# Recognition of a VRR-NUC domain by a helical minibinder

The target, a bacterial VRR-NUC domain-containing protein, poses a problem of mixed chemistry. Nonpolar side chains on its strands lie among an arginine-bearing loop, a turn with exposed backbone, and a partly polar helix. A binder must cover the greasy surface while accommodating the charges and hydrogen-bonding groups around it.

Target sequence: MTEQQIQKEIIKYLESIGAYTIKTIRTNRAGTPDIIACLDGKFIAIEVKRKGNKPTPLQLAKIEQIRASGGIAFIAYSKDDVVKCLSGSF

The starting binder has 90 residues and meets this site with two helices: DETLEEEAERYERFFSNLREEAARLKLSAEQYERLARAVFAYMQAFGEYAEEEKKEGASERTLAILAFIFTTMFNAYAFFASKAEELRRQ

The predicted pose of the binder on its target:
């Protein structure tokens, strides 16, 4: 699957469980996560990667900044990764 | 293709939904603080993106819209931080 197809699957899942989501399009050079969502009063940020591709150091740094601040933030290679990460956070 | 103005409207709606959901769930001071810090971290990442756009010669119109998006994030952060502080005084 392409990265865009994985993003669509993740957004569909998130919205099916009640999240309000946006896909960020213009911020990729800054390492800003591809998807942000609000669900049950929580801020969620997701960087999406194809299997075999690694996040850049900048992408990892942004994910860690949000996570260290108390947000839910992670790298996902599939919808199943999102399901697993969110089940551990709720 | 989505315009930058349309993207800005999605950010505004996102943070409005996040504020409304947090208020409805009657979050604790700690939960509001975590939310404030997560939004602040994301806002900082967005600010770095906006600075890179400025360095690369973005139009004044583009920079004004990016500043509006940043302000939307700041207003959400400030609301959550204020709620956290209010609850801690109780």

All structures and outcomes described here are model predictions, not experimental results. Each variant is made from the current lead, initially the starting design, and compared with it.

## The rim of the interface

The first variant is R10N/L18F, on binder helix 1. R10 rests on target I22 and hydrogen-bonds to the K23 backbone, while L18 touches target C38. Modeling suggests that the binder retains its affinity, and the lead stands. N10 loses the hydrogen bond, whereas F18 also reaches target K42 and F43, so loss and gain may cancel.

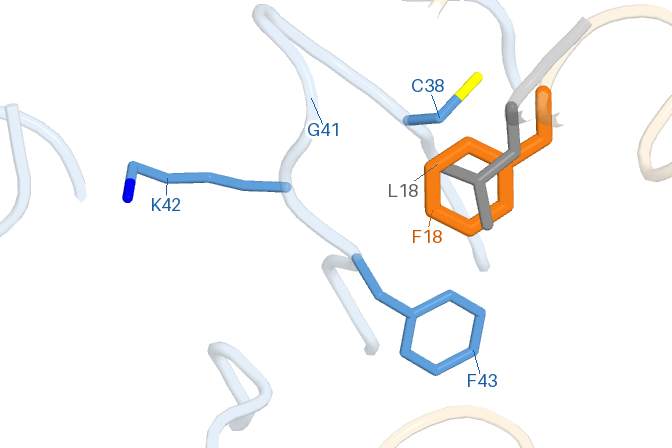
L18F beside target C38, K42 and F43, with the old side chain gray, the new one orange and target residues blue. Dashes in these pictures mark polar contacts in a single prediction; the text goes by what most predictions agree on, which may be fewer bonds.

Y49H changes a helix 2 tyrosine that lies against target R26, T27 and A30 and hydrogen-bonds to the R26 backbone. Predicted binding is preserved, and the change is not kept. Histidine makes the same bond and touches target T27 and R29, apparently an even exchange.

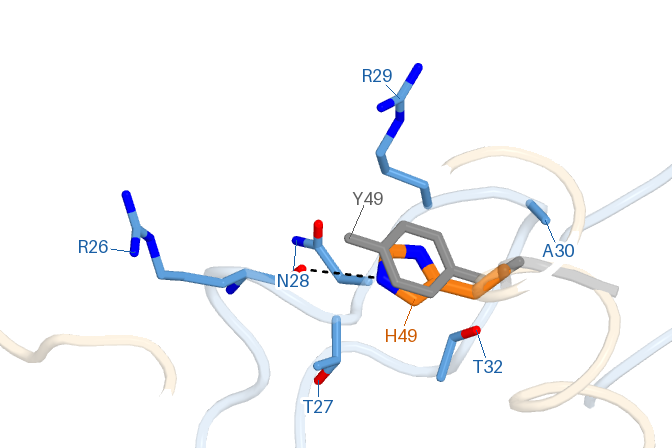
Y49H beside target R26, T27, R29 and A30.

R34N/Y49S shortens that tyrosine along with R34, which touches target G70. This binder is expected to bind about as tightly as the current lead, which stays. N34 only grazes the target, and S49 hydrogen-bonds to the backbone of target R29. Neither long side chain seems essential.

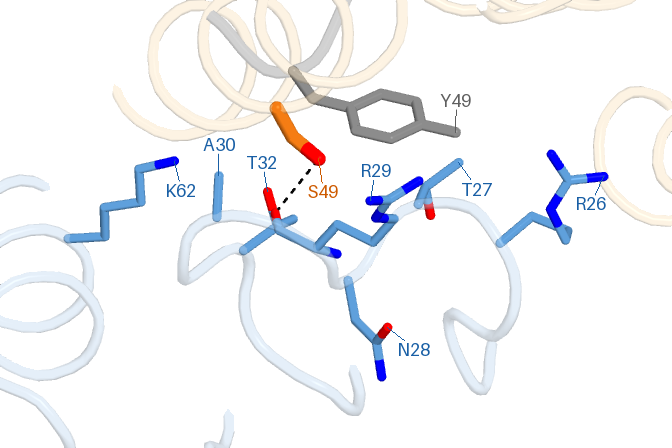
Y49S beside target R26, T27, R29 and A30.

## The strands and their flanking loops

Y42F/E53Q alters Y42, which nestles against target T32, P33, I36 and F43, and E53, which forms a salt bridge with target R29. Relative to the current lead, the variant is predicted to bind far worse. No reliable binding mode emerges, so contacts cannot show whether the missing hydroxyl or the missing charge is responsible.

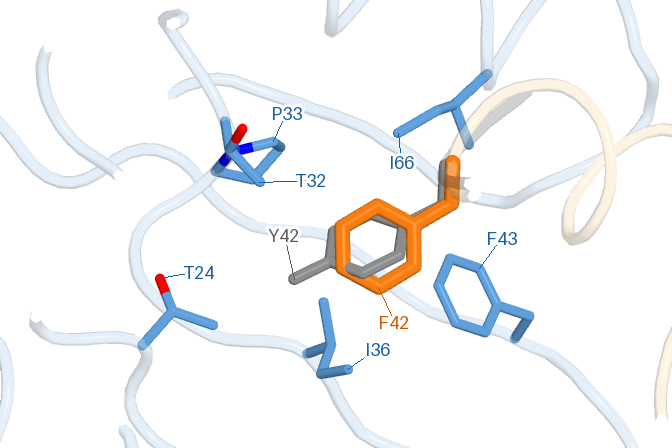
Y42F overlaid on the lead's pose, near target T32, P33, I36 and F43.

E21Q neutralizes a glutamate that lies along target L39, D40 and G41, bonding to backbone close to the negative charge of D40. The modeled affinity holds steady, and the lead is unchanged. Q21 keeps the backbone bonds without the like-charge pairing, but the bridge from binder E53 to target R29 disappears, perhaps offsetting any benefit.

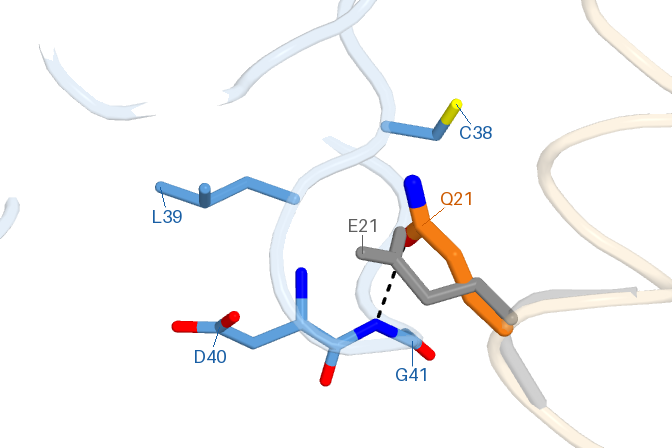
E21Q beside target C38, L39, D40 and G41.

Y11H/Y42F/Y49A/E56R changes the two helix 2 tyrosines already described, along with Y11, which touches target I22, and E56, which pairs with target R29. Predicted binding is severely impaired, and the binder's placement becomes uncertain. The recurrence of Y42F casts suspicion on it, although an arginine facing target R29 could also be costly.

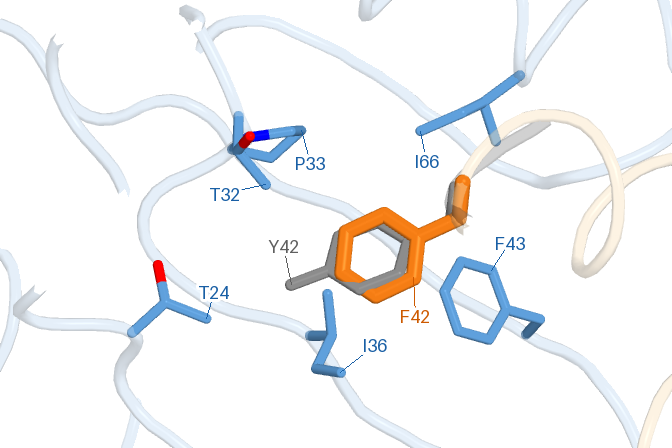
Y42F superimposed on the lead's pose, with target T32, I36 and F43.

Y49A alone strips away the ring that lies on target R26, T27 and A30. This binder is expected to bind more tightly and becomes the current lead. A49 touches only target T27, so the contacts do not explain the gain. Alanine favors helices more than tyrosine, histidine or serine does, which may account for it.

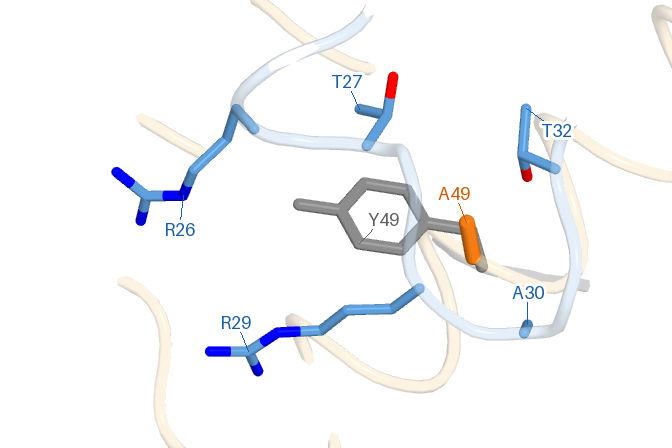
Y49A beside target R26, T27 and A30.

## The target helix and the nonpolar center

A45I/E53W enlarges A45, which contacts target T32 and K62, and replaces E53, now salt-bridged to target R26 and R29. The variant is predicted to bind better than the current lead, and both changes are carried forward. I45 extends to target Q65 and I66, while W53 lies against both arginines and bonds to the backbone of target R26. Isoleucine plausibly fills spare room, and an indole suits arginine's flat cationic group, but their contributions cannot be separated.

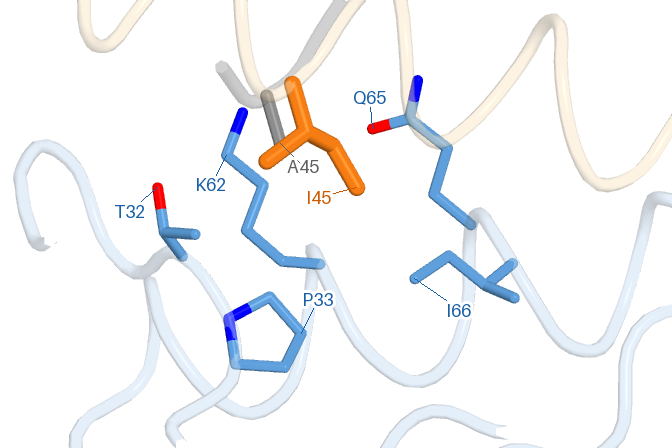
A45I among target T32, K62, Q65 and I66.

L18P replaces a helix 1 leucine that now touches target C38 and G41. Modeling suggests a large loss of affinity, with no dependable docking arrangement. Proline lacks a backbone amide hydrogen and likely distorts the helix.

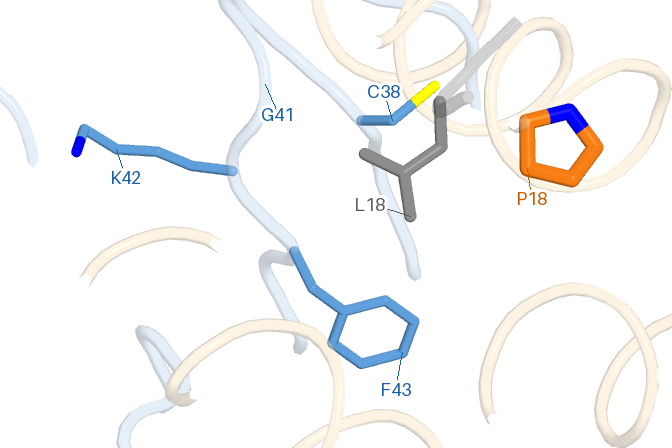
L18P overlaid on the lead's pose, near target C38 and G41.

F14S/N17L changes F14, which spans target Y20, I22, I36, A37, C38 and F43, and N17, which touches target Y20. Computed binding is greatly impaired. L17 still meets target Y20, but S14 reaches only I22. Uncovering the nonpolar center is the likeliest cause, though the serine is not tested alone.

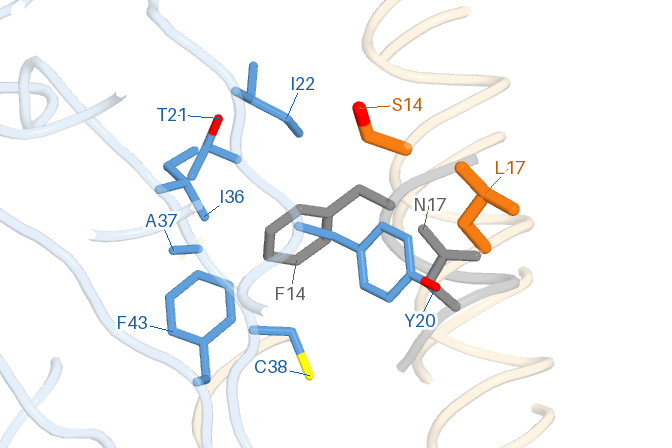
F14S/N17L against target Y20, I22, I36, C38 and F43.

## Exposed backbone around the center

R10Q/E21Q/R34Q/A38T involves both binder helices. In the lead, R10 contacts target T21 and I22, E21 bonds to the target backbone at D40 and G41, R34 touches target G70 near the like-charged K42, and A38 sits on target F43. The new binder is expected to bind more tightly and becomes the current lead.

Q21 now hydrogen-bonds to the target backbone from C38 through G41. T38 keeps the contact with target F43 and adds hydrogen bonds to S69 and G71, while Q10 and Q34 remain on target I22 and G70, respectively. Added bonds and reduced repulsion may both help. Since E21Q alone makes little predicted difference in the starting design, the credit belongs to the set.

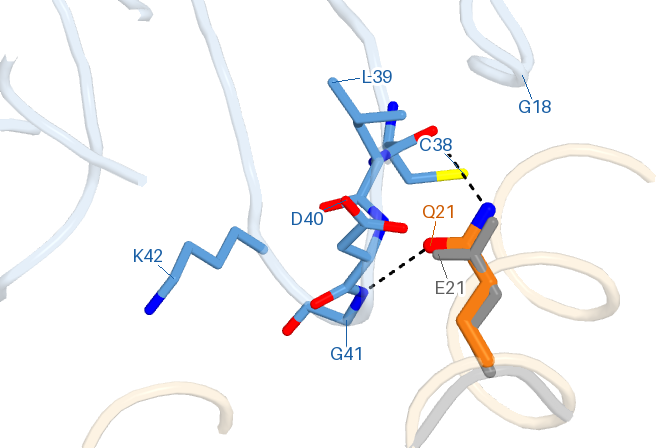
E21Q along target C38, L39, D40 and G41.

L18Y/E52M replaces the leucine on target C38 and G41 and a glutamate that lies on target R29 and A30, bonding to the A30 backbone. The variant is predicted to bind far worse than the current lead, and its position on the target is unresolved. Phenylalanine is tolerated at position 18 in an earlier variant, so the tyrosine hydroxyl or the lost glutamate seems a likelier cause than ring size.

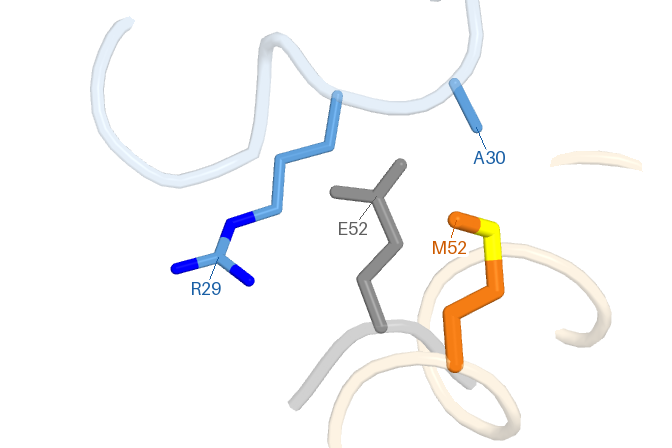
E52M overlaid on the lead's pose, beside target R29 and A30.

D1N/F14Y/W53N/E56D alters D1, which has no lasting target contact, and F14 on the nonpolar center. It also shortens W53, on target R26, T27 and R29, and E56, paired with target R29. Modeling suggests a steep drop in affinity and yields no trustworthy complex. A buried hydroxyl at position 14 or a looser hold on the arginine loop could be responsible.

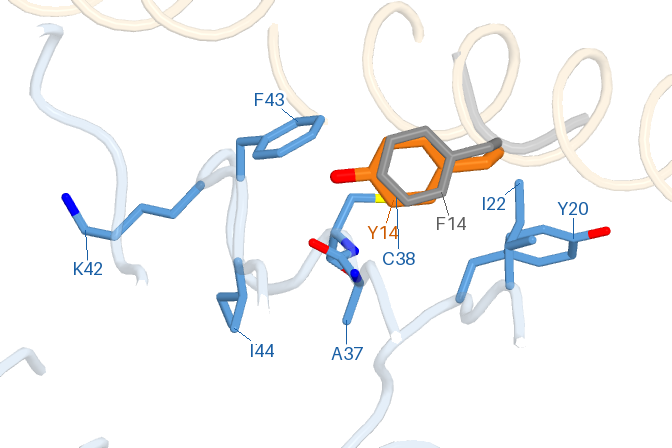
F14Y overlaid on the lead's pose, among target Y20, I22, C38 and F43.

Y11F/Q21W changes Y11, which now touches target I22, T27 and I36 and hydrogen-bonds to T27, together with the backbone-binding Q21. Predicted binding is impaired. F11 keeps its neighbors, and W21 spreads over target G18, A19, C38 and L39, but both positions lose their hydrogen bonds. The extra packing apparently fails to compensate.

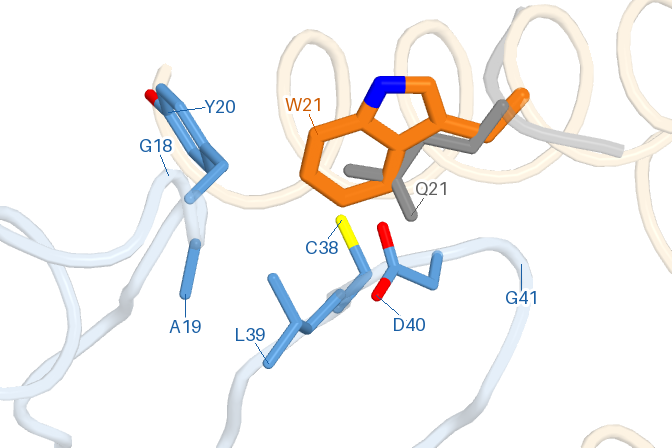
Q21W beside target G18, A19, C38 and L39.

## The face of the target helix

F15Y/I45R changes F15, which touches target F43, and I45, which fits among target T32, K62, Q65 and I66. This binder is expected to bind far less tightly. It adopts a different pose, with Y15 on target E64 and A68 and R45 on target L60. In the original pose, arginine would probably crowd and repel target K62, though the new hydroxyl may also contribute.

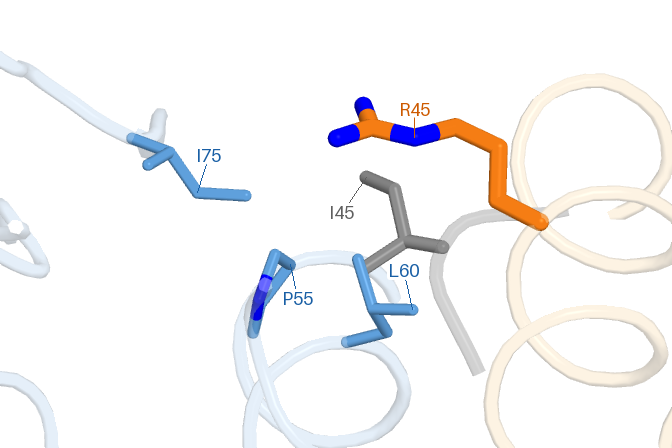
I45R near target P55, L60 and I75, with the earlier binder overlaid on the variant's pose.

I45M exchanges the same branched isoleucine for a flexible nonpolar chain. The variant is predicted to bind about as well as the current lead, so isoleucine stays. M45 touches the same target residues, suggesting that either shape can fill this space.

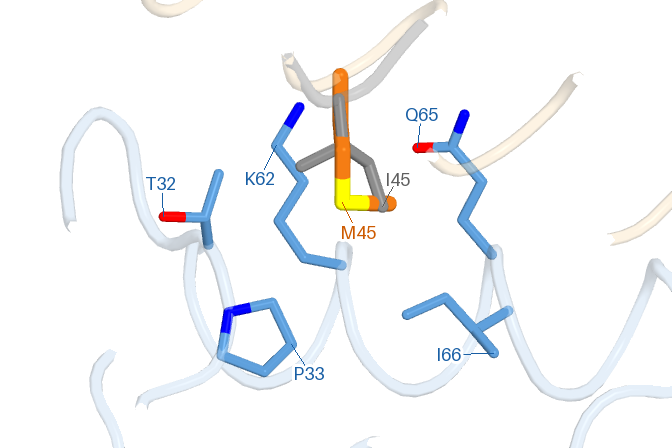
I45M among target T32, K62, Q65 and I66.

## The whole interface

The best design carries R10Q/E21Q/R34Q/A38T/A45I/Y49A/E53W and is predicted to bind far better than the starting design, with a confidently modeled interface.

Its sequence: DETLEEEAEQYERFFSNLREQAARLKLSAEQYEQLARTVFAYMQIFGEAAEEWKKEGASERTLAILAFIFTTMFNAYAFFASKAEELRRQ

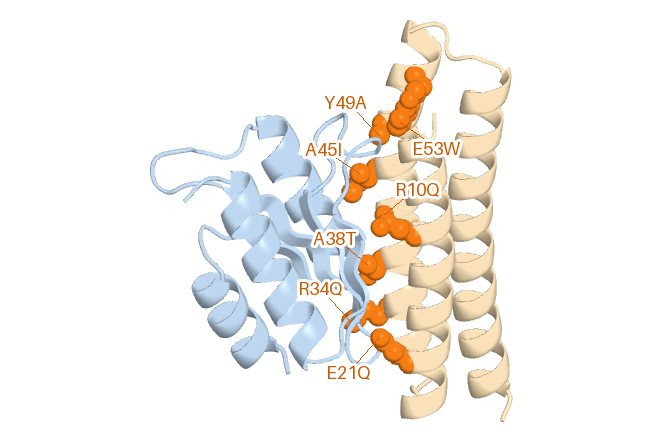
The final complex, with the target pale blue, the binder pale orange and side chains that differ from the start as orange spheres.

The predictions favor a binder that covers the target's strands with F14, supported by Y11, F15, L18 and Y42, and sets isoleucine or methionine at position 45 against the target helix. Around this center they favor neutral hydrogen-bonding side chains, with Q21 and T38 engaging exposed target backbone and Y11 bonding to target T27. At the target's arginine loop, the preferred binder combines a small A49, an aromatic W53 and acidic E52 and E56.

The predictions argue against proline at position 18. Less certainly, because these changes come in groups, they also disfavor serine or tyrosine at 14, phenylalanine at 42, arginine at 45, and trading the hydrogen bonds at 11, 21 or 52 for nonpolar surface.